Editing a nanobody against an OmpR/PhoB-type domain

The target is an OmpR/PhoB-type domain-containing protein from unclassified Chloroflexota, possibly a single domain of it: MIRAYGIYRQGECYSSPLPPHNNNAVSSFLGGRLTINYAAHEVFLSEKKVKLTPIEYKILCQLATNQGAVVNNTDLLHRVWGPNYESDNELVKGSIHRLRHKMEDNPAIPEMILNERGVGYILRCSDSRQRPL

The starting binder is a nanobody (VHH), numbered sequentially along its chain: EVQLVESGGGLVQAGGSLRLSCAASGSISGILAMGWYRQAPGKQRVVVASIGNNGDTYYSNSVKGRFTISRDNAKNTVYLQMNSLKPEDTAVYYCWLIFTSGNRYWGQGTQVTVSS

Predicted starting complex, target first:
């Protein structure tokens, strides 16, 4: 599949495609493996609550609201650390590393928080169309 | 108030099969996801499987290809079909759910024992 800028927005995720208005602010991903309660600032992996730092939570929320679309490094920097941050891909990379360590079964082989090489990061959503074989 | 009741556990020989059920009752609202975890005596919880309201599923690597999760929305029930059971699958299996409100509930567990 040829990827072009903006095509990632045609995601295959079927949860809310837009950020919630803080009503019903719970999102579910990967068949319920990951759930985020935005009102309570709570993150669960299946049944177990995961403790994230404020930065880690902000990163996760940015990826979650883009459901299956990549968030580039510049956008992550500006949205999470602020609009005055300069290009600092190492800051993003380090924070993603810590987030993966808390969320992935094997951080070296991530299955949820994926790198789109040369672009940014993406939260994988299931591509199941109700008939997986 | 919501109650989760697991059933279908028991004793089975290695290589055998069991089907677990977890029925939700009470003040049922929109169910966002349901799933299973297990815990053997003296061990940490182990994620098993879950299913979202869109039908997407998740399986831990230890059960992929052997276990199948499914859901009956009309009965607010989740099922776990467990095939090719191994002694390592011996544990208490717990059901959980989360509503679209963010409220979470857990069952009391059902024992699964796989003898060699």
């Amino acid at each position: 599949m040829i990827r072009a800028y903006g095509i990632y927005r045609q995601g295959e995720c079927y949860s809310s495609p837009l950020p919630p208005h803080n009503n019903n602010a719970v999102s579910s991903f990967l068949g319920g493996r990951l759930t985020i309660n935005y009102a309570a600032h709570e993150v669960f992996l299946s049944e177990k609550k995961v403790k994230l730092t404020p930065i880690e939570y902000k990163i996760l929320c940015q990826l979650a609201t883009n459901q299956g679309a990549v968030v580039n490094n510049t956008d992550l920097l500006h949205r999470v650390w602020g609009p005055n941050y300069e290009s600092d891909n190492e800051l993003v990379k380090g924070s993603i590393h810590r987030l993966r360590h808390k969320m992935e079964d094997n951080p070296a082989i991530p299955e949820m928080i994926l790198n789109e090489r040369g672009v940014g990061y993406i939260l994988r959503c299931s591509d199941s169309r109700q008939r997986p074989l | 108030e919501v109650q989760l009741v697991e059933s279908g556990g028991g004793l089975v020989q290695a290589g055998g099969s069991l089907r677990l059920s977890c029925a939700a009752s009470g003040s049922i609202s929109g169910i966002l996801a349901m799933g299973w975890y297990r815990q053997a005596p003296g061990k940490q919880r182990v994620v098993v499987a879950s299913i979202g309201n869109n039908g997407d599923t998740y399986y831990s690597n230890s059960v992929k290809g052997r276990f199948t999760i499914s859901r009956d929305n009309a009965k607010n029930t989740v099922y776990l079909q467990m095939n090719s059971l191994k002694p390592e699958d011996t544990a208490v299996y717990y059901c959980w759910l989360i509503f679209t409100s963010g409220n979470r509930y857990w069952g009391q567990g059902t024992q699964v024992t796989v003898s060699s």

All structures and outcomes here are computed rather than measured, and real binding may differ.

1. What happens when the binder's CDR2 takes the edit Y58Q? This variant is predicted to destabilize the complex severely. In the starting design, Y58 lies against R33, on a strand of the target; with glutamine, the binder has no reliable placement. A tyrosine ring offers a broad, flat surface to an arginine side chain, and flexible glutamine probably cannot replace it. The starting design remains the running best.

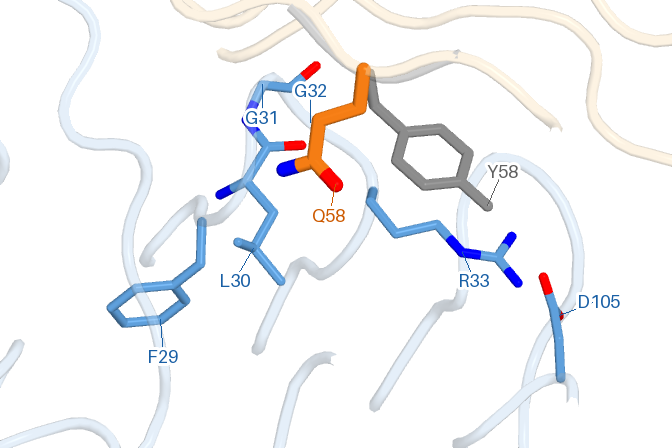
Y58Q laid onto the starting pose near the target's G31, G32 and R33, with the old side chain in gray, the new one in orange and target residues in blue. Each close-up shows one of several predicted models, with close polar atoms joined by dashes; a bond that most other predictions lack is treated as absent in the text.

2. How does the CDR2 pair G52A/Y58Q fare? The modelled interface deteriorates sharply, and the binder's position becomes uncertain. Besides removing the ring beside the target's R33, this variant adds a methyl group at G52, whose backbone hydrogen-bonds to that of the target's G31. Since Y58Q is already very damaging alone, the effect of alanine cannot be separated out.

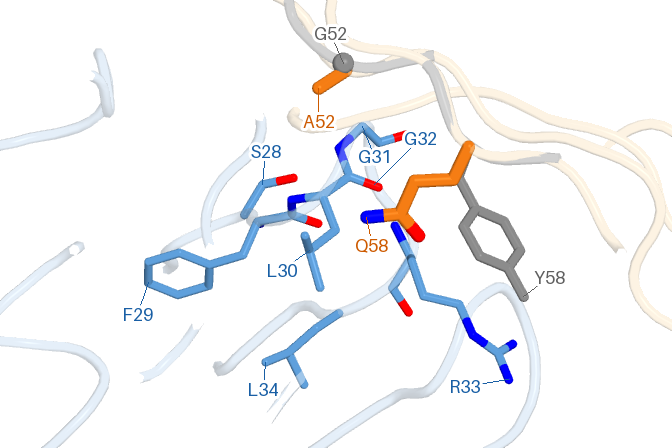
G52A/Y58Q laid onto the starting pose, with target residues S28 through L34.

3. What about S50A/I51V, which trims two neighboring CDR2 side chains? The variant is expected to be a much weaker binder, with no dependable docking arrangement. Originally, S50 and the backbone of I51 both hydrogen-bond to the backbone of the target's G31. Alanine lacks serine's hydroxyl, a plausible cause of the loss. Valine keeps the backbone groups but might change how the loop is supported. Neither edit is tried alone, so neither can take the blame.

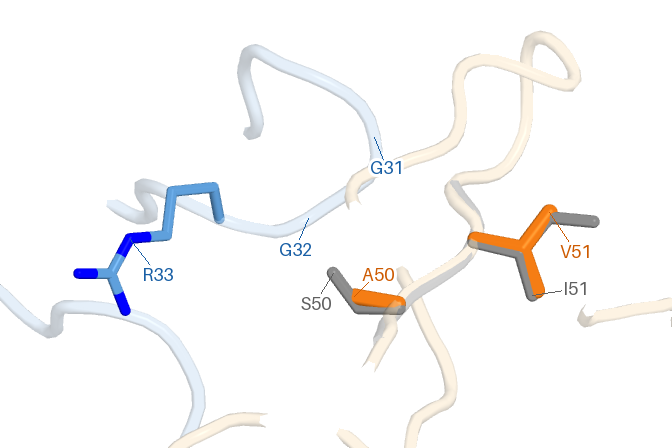
S50A/I51V laid onto the starting pose beside the target's G31, G32 and R33.

4. What does G52T do in the binder's CDR2? It is predicted to be highly damaging, leaving no convincing complex. The glycine's hydrogen bond to the target's G31 joins two backbones, so the chains must approach closely. Threonine branches right next to the backbone, and it may crowd that approach or disfavor a conformation that glycine adopts easily.

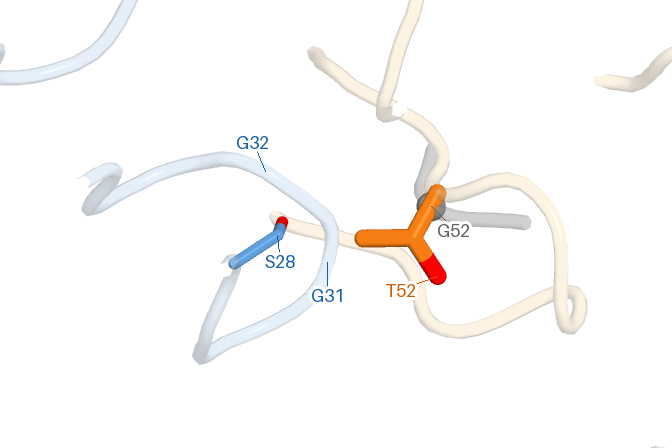
G52T laid onto the starting pose near the target's S28, G31 and G32.

5. How does asparagine behave at the CDR2 tyrosine, in Y58N? The modelled interface deteriorates greatly, and the binder again finds no settled position. Like glutamine, asparagine offers a polar amide where a ring used to meet the target's R33. Together, the two results suggest that hydrogen-bonding ability is no substitute for that packing surface.

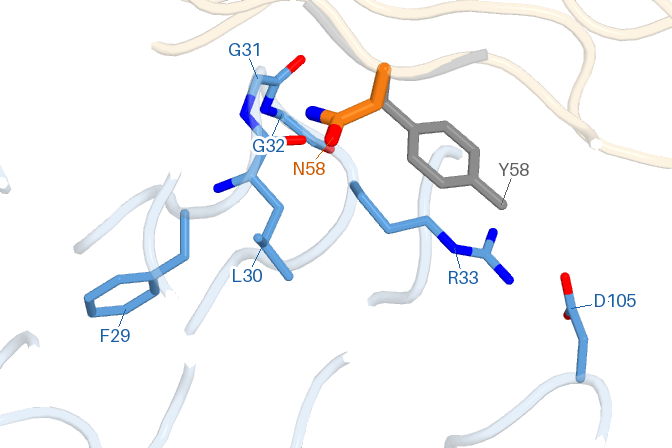
Y58N laid onto the starting pose, with the target's F29 through R33 and D105.

6. What follows from L32R, in the binder's CDR1? This edit is predicted to destabilize the complex strongly. L32 rests on the target's strand residues V26 and S28, whereas the arginine variant cannot be placed with any certainty. A long, charged side chain is probably hard to accommodate against a small, uncharged patch that offers it no salt bridge.

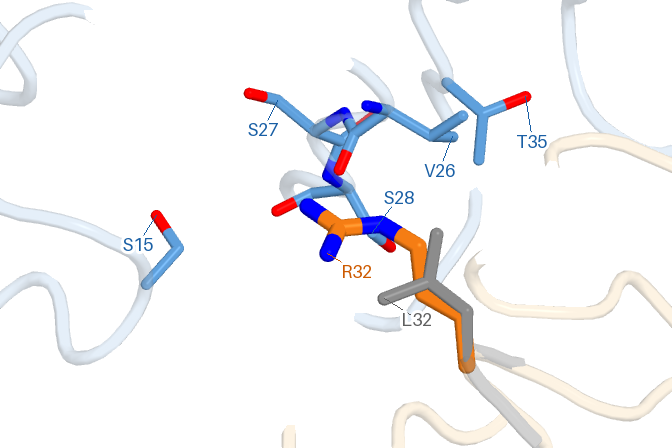
L32R laid onto the starting pose near the target's V26, S27, S28 and T35.

7. What is the effect of S101E, in CDR3? The variant is expected to be a far weaker binder, without a well-defined bound position. The binder's S101 only grazes the target's V26 and N37, so its contacts do not explain a loss this large. The added charge or a change in loop shape could be involved.

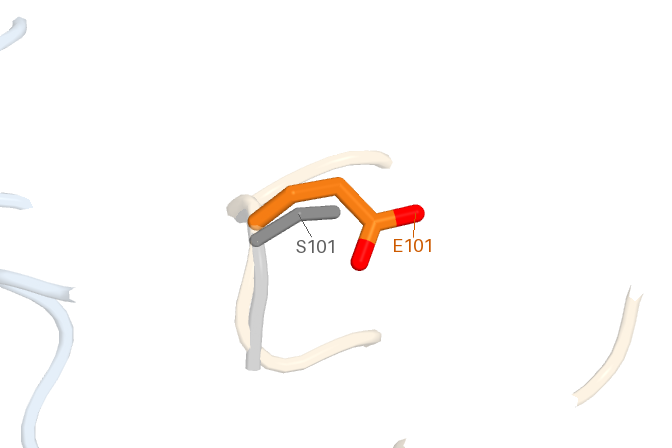
S101E laid onto the starting pose, with no target residue near enough to be drawn.

8. How does L32F/Y58N, spanning CDR1 and CDR2, compare with the running best? It is predicted to be very damaging, and no trustworthy arrangement emerges. The binder's leucine on the target's V26 and S28 becomes a bulkier ring, while its tyrosine on the target's R33 is removed. Y58N alone causes a large loss, so this variant gives no separate verdict on phenylalanine.

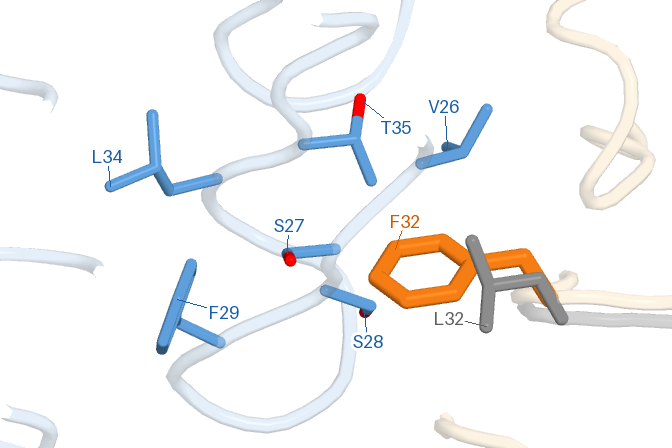
The L32F edit laid onto the starting pose near the target's V26, S28 and T35.

9. What happens with R104I, in the binder's CDR3? The modelled interface deteriorates drastically, leaving the binder's placement unresolved. R104 lies against the target's F44 and hydrogen-bonds to its T35 and the backbone of its S46. Isoleucine could in principle pack against a ring, but it is shorter and its side chain cannot hydrogen-bond. The position seems to need reach and polarity as well as packing.

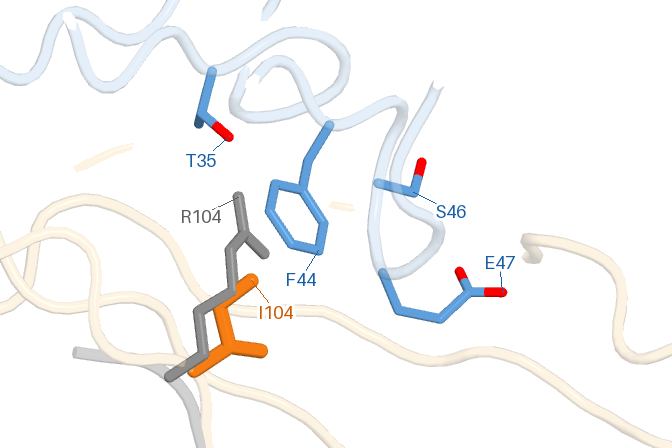
R104I laid onto the starting pose, with the target's T35, F44, S46 and E47.

10. What comes of I28V/F99L, which shrinks one hydrophobic residue in CDR1 and another in CDR3? The pair is predicted to stabilize the complex. Neither position touches the target consistently, before or after. Elsewhere, the binder's L32 gains packing on the target's Y14, while its framework R45 loses a salt bridge to the target's E47. These contacts do not readily explain the gain, which may come indirectly from how the loops settle. Neither edit can be credited alone, and both are carried forward in the new running best.

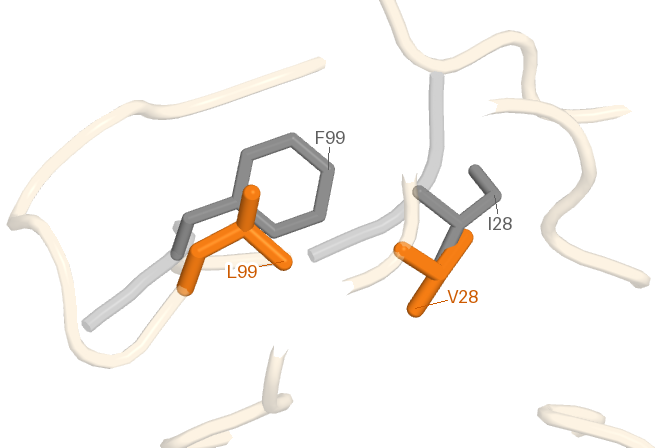
I28V/F99L, with no target residue close enough to be drawn.

11. How does L32A, in CDR1, fare on this background? It is predicted to be advantageous. The leucine's packing on the target's Y14, V26 and S28 gives way to a hydrogen bond from the backbone of A32 to the target's S28, and the binder shifts. Its R45 regains the salt bridge with the target's E47, and its S50 and Y58 now pack against the target's G32 and G31, respectively, although its R104 loses the hydrogen bond to the target's T35. A smaller side chain may let the binder seat more closely, which also fits the result with arginine. L32A joins the running best.

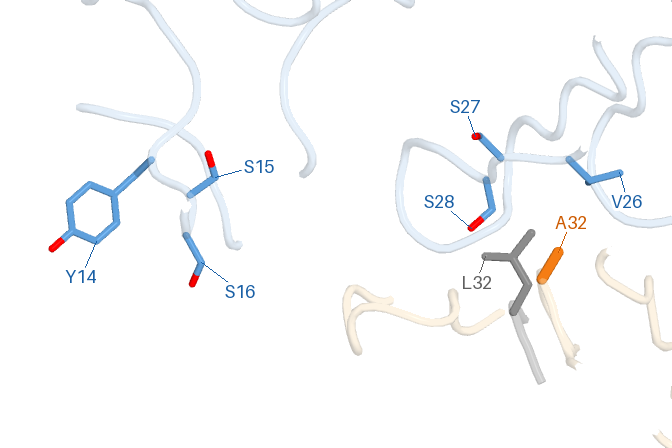
L32A beside the target's Y14, V26, S27 and S28.

12. What does Y58K do to the binder's CDR2? The variant is expected to be a much weaker binder, and its docking becomes unreliable. In the running best, Y58 covers both G31 and R33 of the target. Lysine lacks the flat face and would bring a positive charge near that arginine. With glutamine and asparagine also faring badly, loss of the ring is the likeliest shared cause.

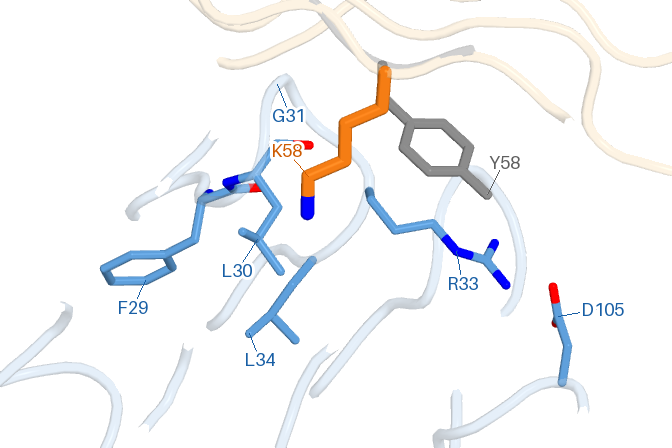
Y58K laid onto the running best's pose near the target's G31, R33 and D105.

13. Where does R104H, in CDR3, leave the design? It is predicted to destabilize the complex, though less than isoleucine did earlier. In the running best, R104 lies on the target's F44 and hydrogen-bonds to the backbone of its E47. Histidine packs against both and also hydrogen-bonds to E47, but the binder moves. Its Y37 gains packing and a hydrogen bond at the target's S46, and its W96 gains a hydrogen bond to E47. In exchange, the binder's R45 loses its salt bridge, and its W96 and I98 come off the target's S46 and F44, respectively. Histidine's shorter reach may force this less favorable seating, so arginine stays.

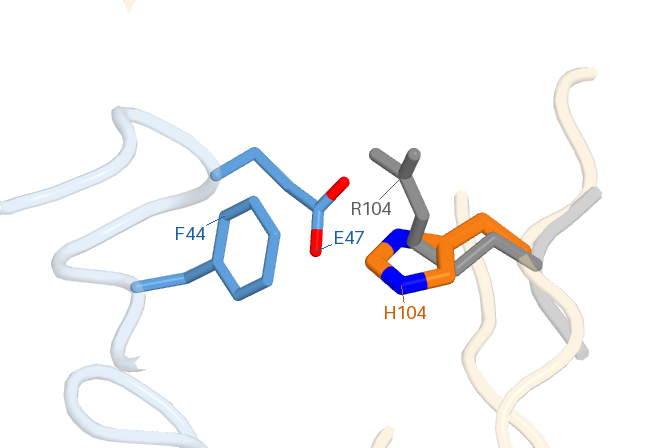
R104H beside the target's F44 and E47, with the earlier binder laid onto the new pose.

14. What changes with T100N, also in CDR3? The edit is predicted to be tolerated, with no clear gain or loss. The binder's T100 only brushes the target's N24 and V26, while asparagine settles against N24. This extra contact apparently adds little, and the running best keeps threonine.

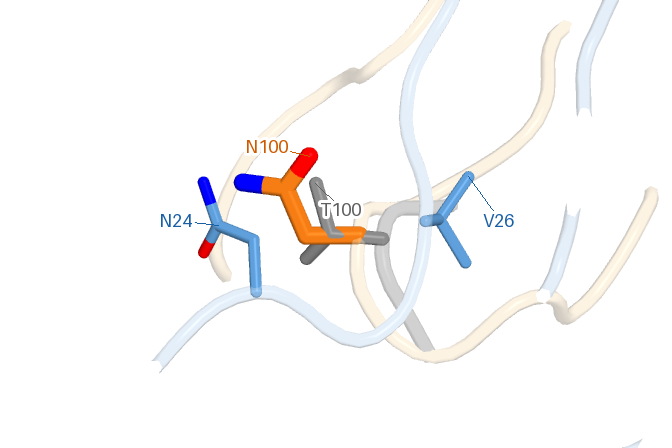
T100N near the target's N24 and V26.

15. How does the binder respond to G52Y, in CDR2? The modelled interface deteriorates severely, with no credible placement remaining. In the running best, G52 makes only light contact with the target's S28, G31 and G32. Light contact need not mean spare room: as with threonine, a side chain here probably obstructs the target's loop or distorts the binder's own.

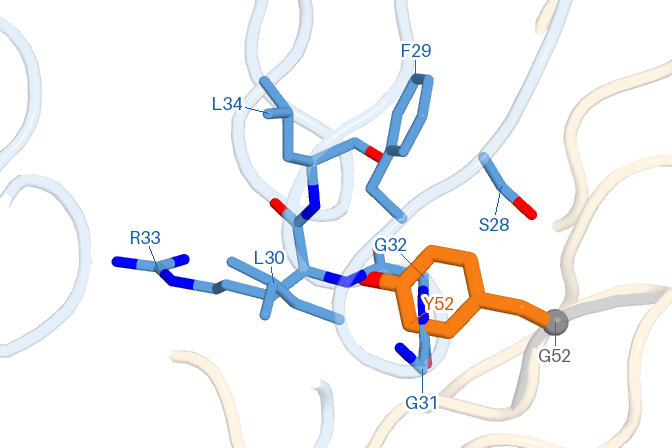
G52Y laid onto the running best's pose, with target residues S28 through L34.

16. And what of T100S, in the binder's CDR3? It is predicted to be tolerated, leaving the complex about as favorable as before. Threonine skims the target's N24 and V26, and the smaller serine skims only V26. Together with the asparagine variant, this suggests that the position contributes little. The edit is not carried forward.

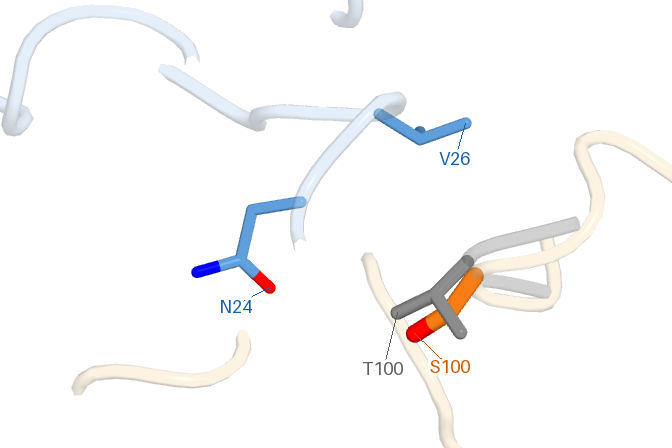
T100S near the target's N24 and V26.

The best design overall carries I28V/L32A/F99L and is expected to be a much stronger binder than the starting nanobody, with a confidently modelled interface: EVQLVESGGGLVQAGGSLRLSCAASGSVSGIAAMGWYRQAPGKQRVVVASIGNNGDTYYSNSVKGRFTISRDNAKNTVYLQMNSLKPEDTAVYYCWLILTSGNRYWGQGTQVTVSS

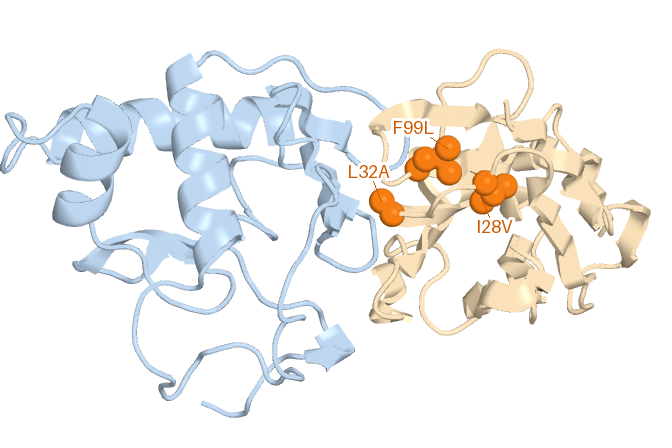
The whole final complex, with the target in pale blue, the binder in pale orange and the side chains that differ from the start as orange spheres.

What does this target want from a binder? At its G31–R33 stretch, the predictions favor a closely fitted CDR2, with glycine at binder position 52, tyrosine at 58, and S50 and I51 hydrogen-bonding to the target's G31 backbone. Beside the target's S28, they favor a small residue at binder position 32, along with the V28/L99 pair away from the interface.

Around the target's F44, S46 and E47, the predictions favor a long, hydrogen-bonding arginine at binder position 104. The binder's Y37, V47, W96 and I98 supply packing there, and its R45 a salt bridge. Its D56 and K64 also form salt bridges, with the target's R129 and D127, respectively. These supporting positions are never edited, so their importance is inferred from contacts alone.

Binder position 100 appears to accept any of the small polar residues tried. The predictions argue against threonine or tyrosine at 52, amides or lysine at 58, arginine at 32, glutamate at 101, isoleucine or histidine at 104, and the S50A/I51V pair.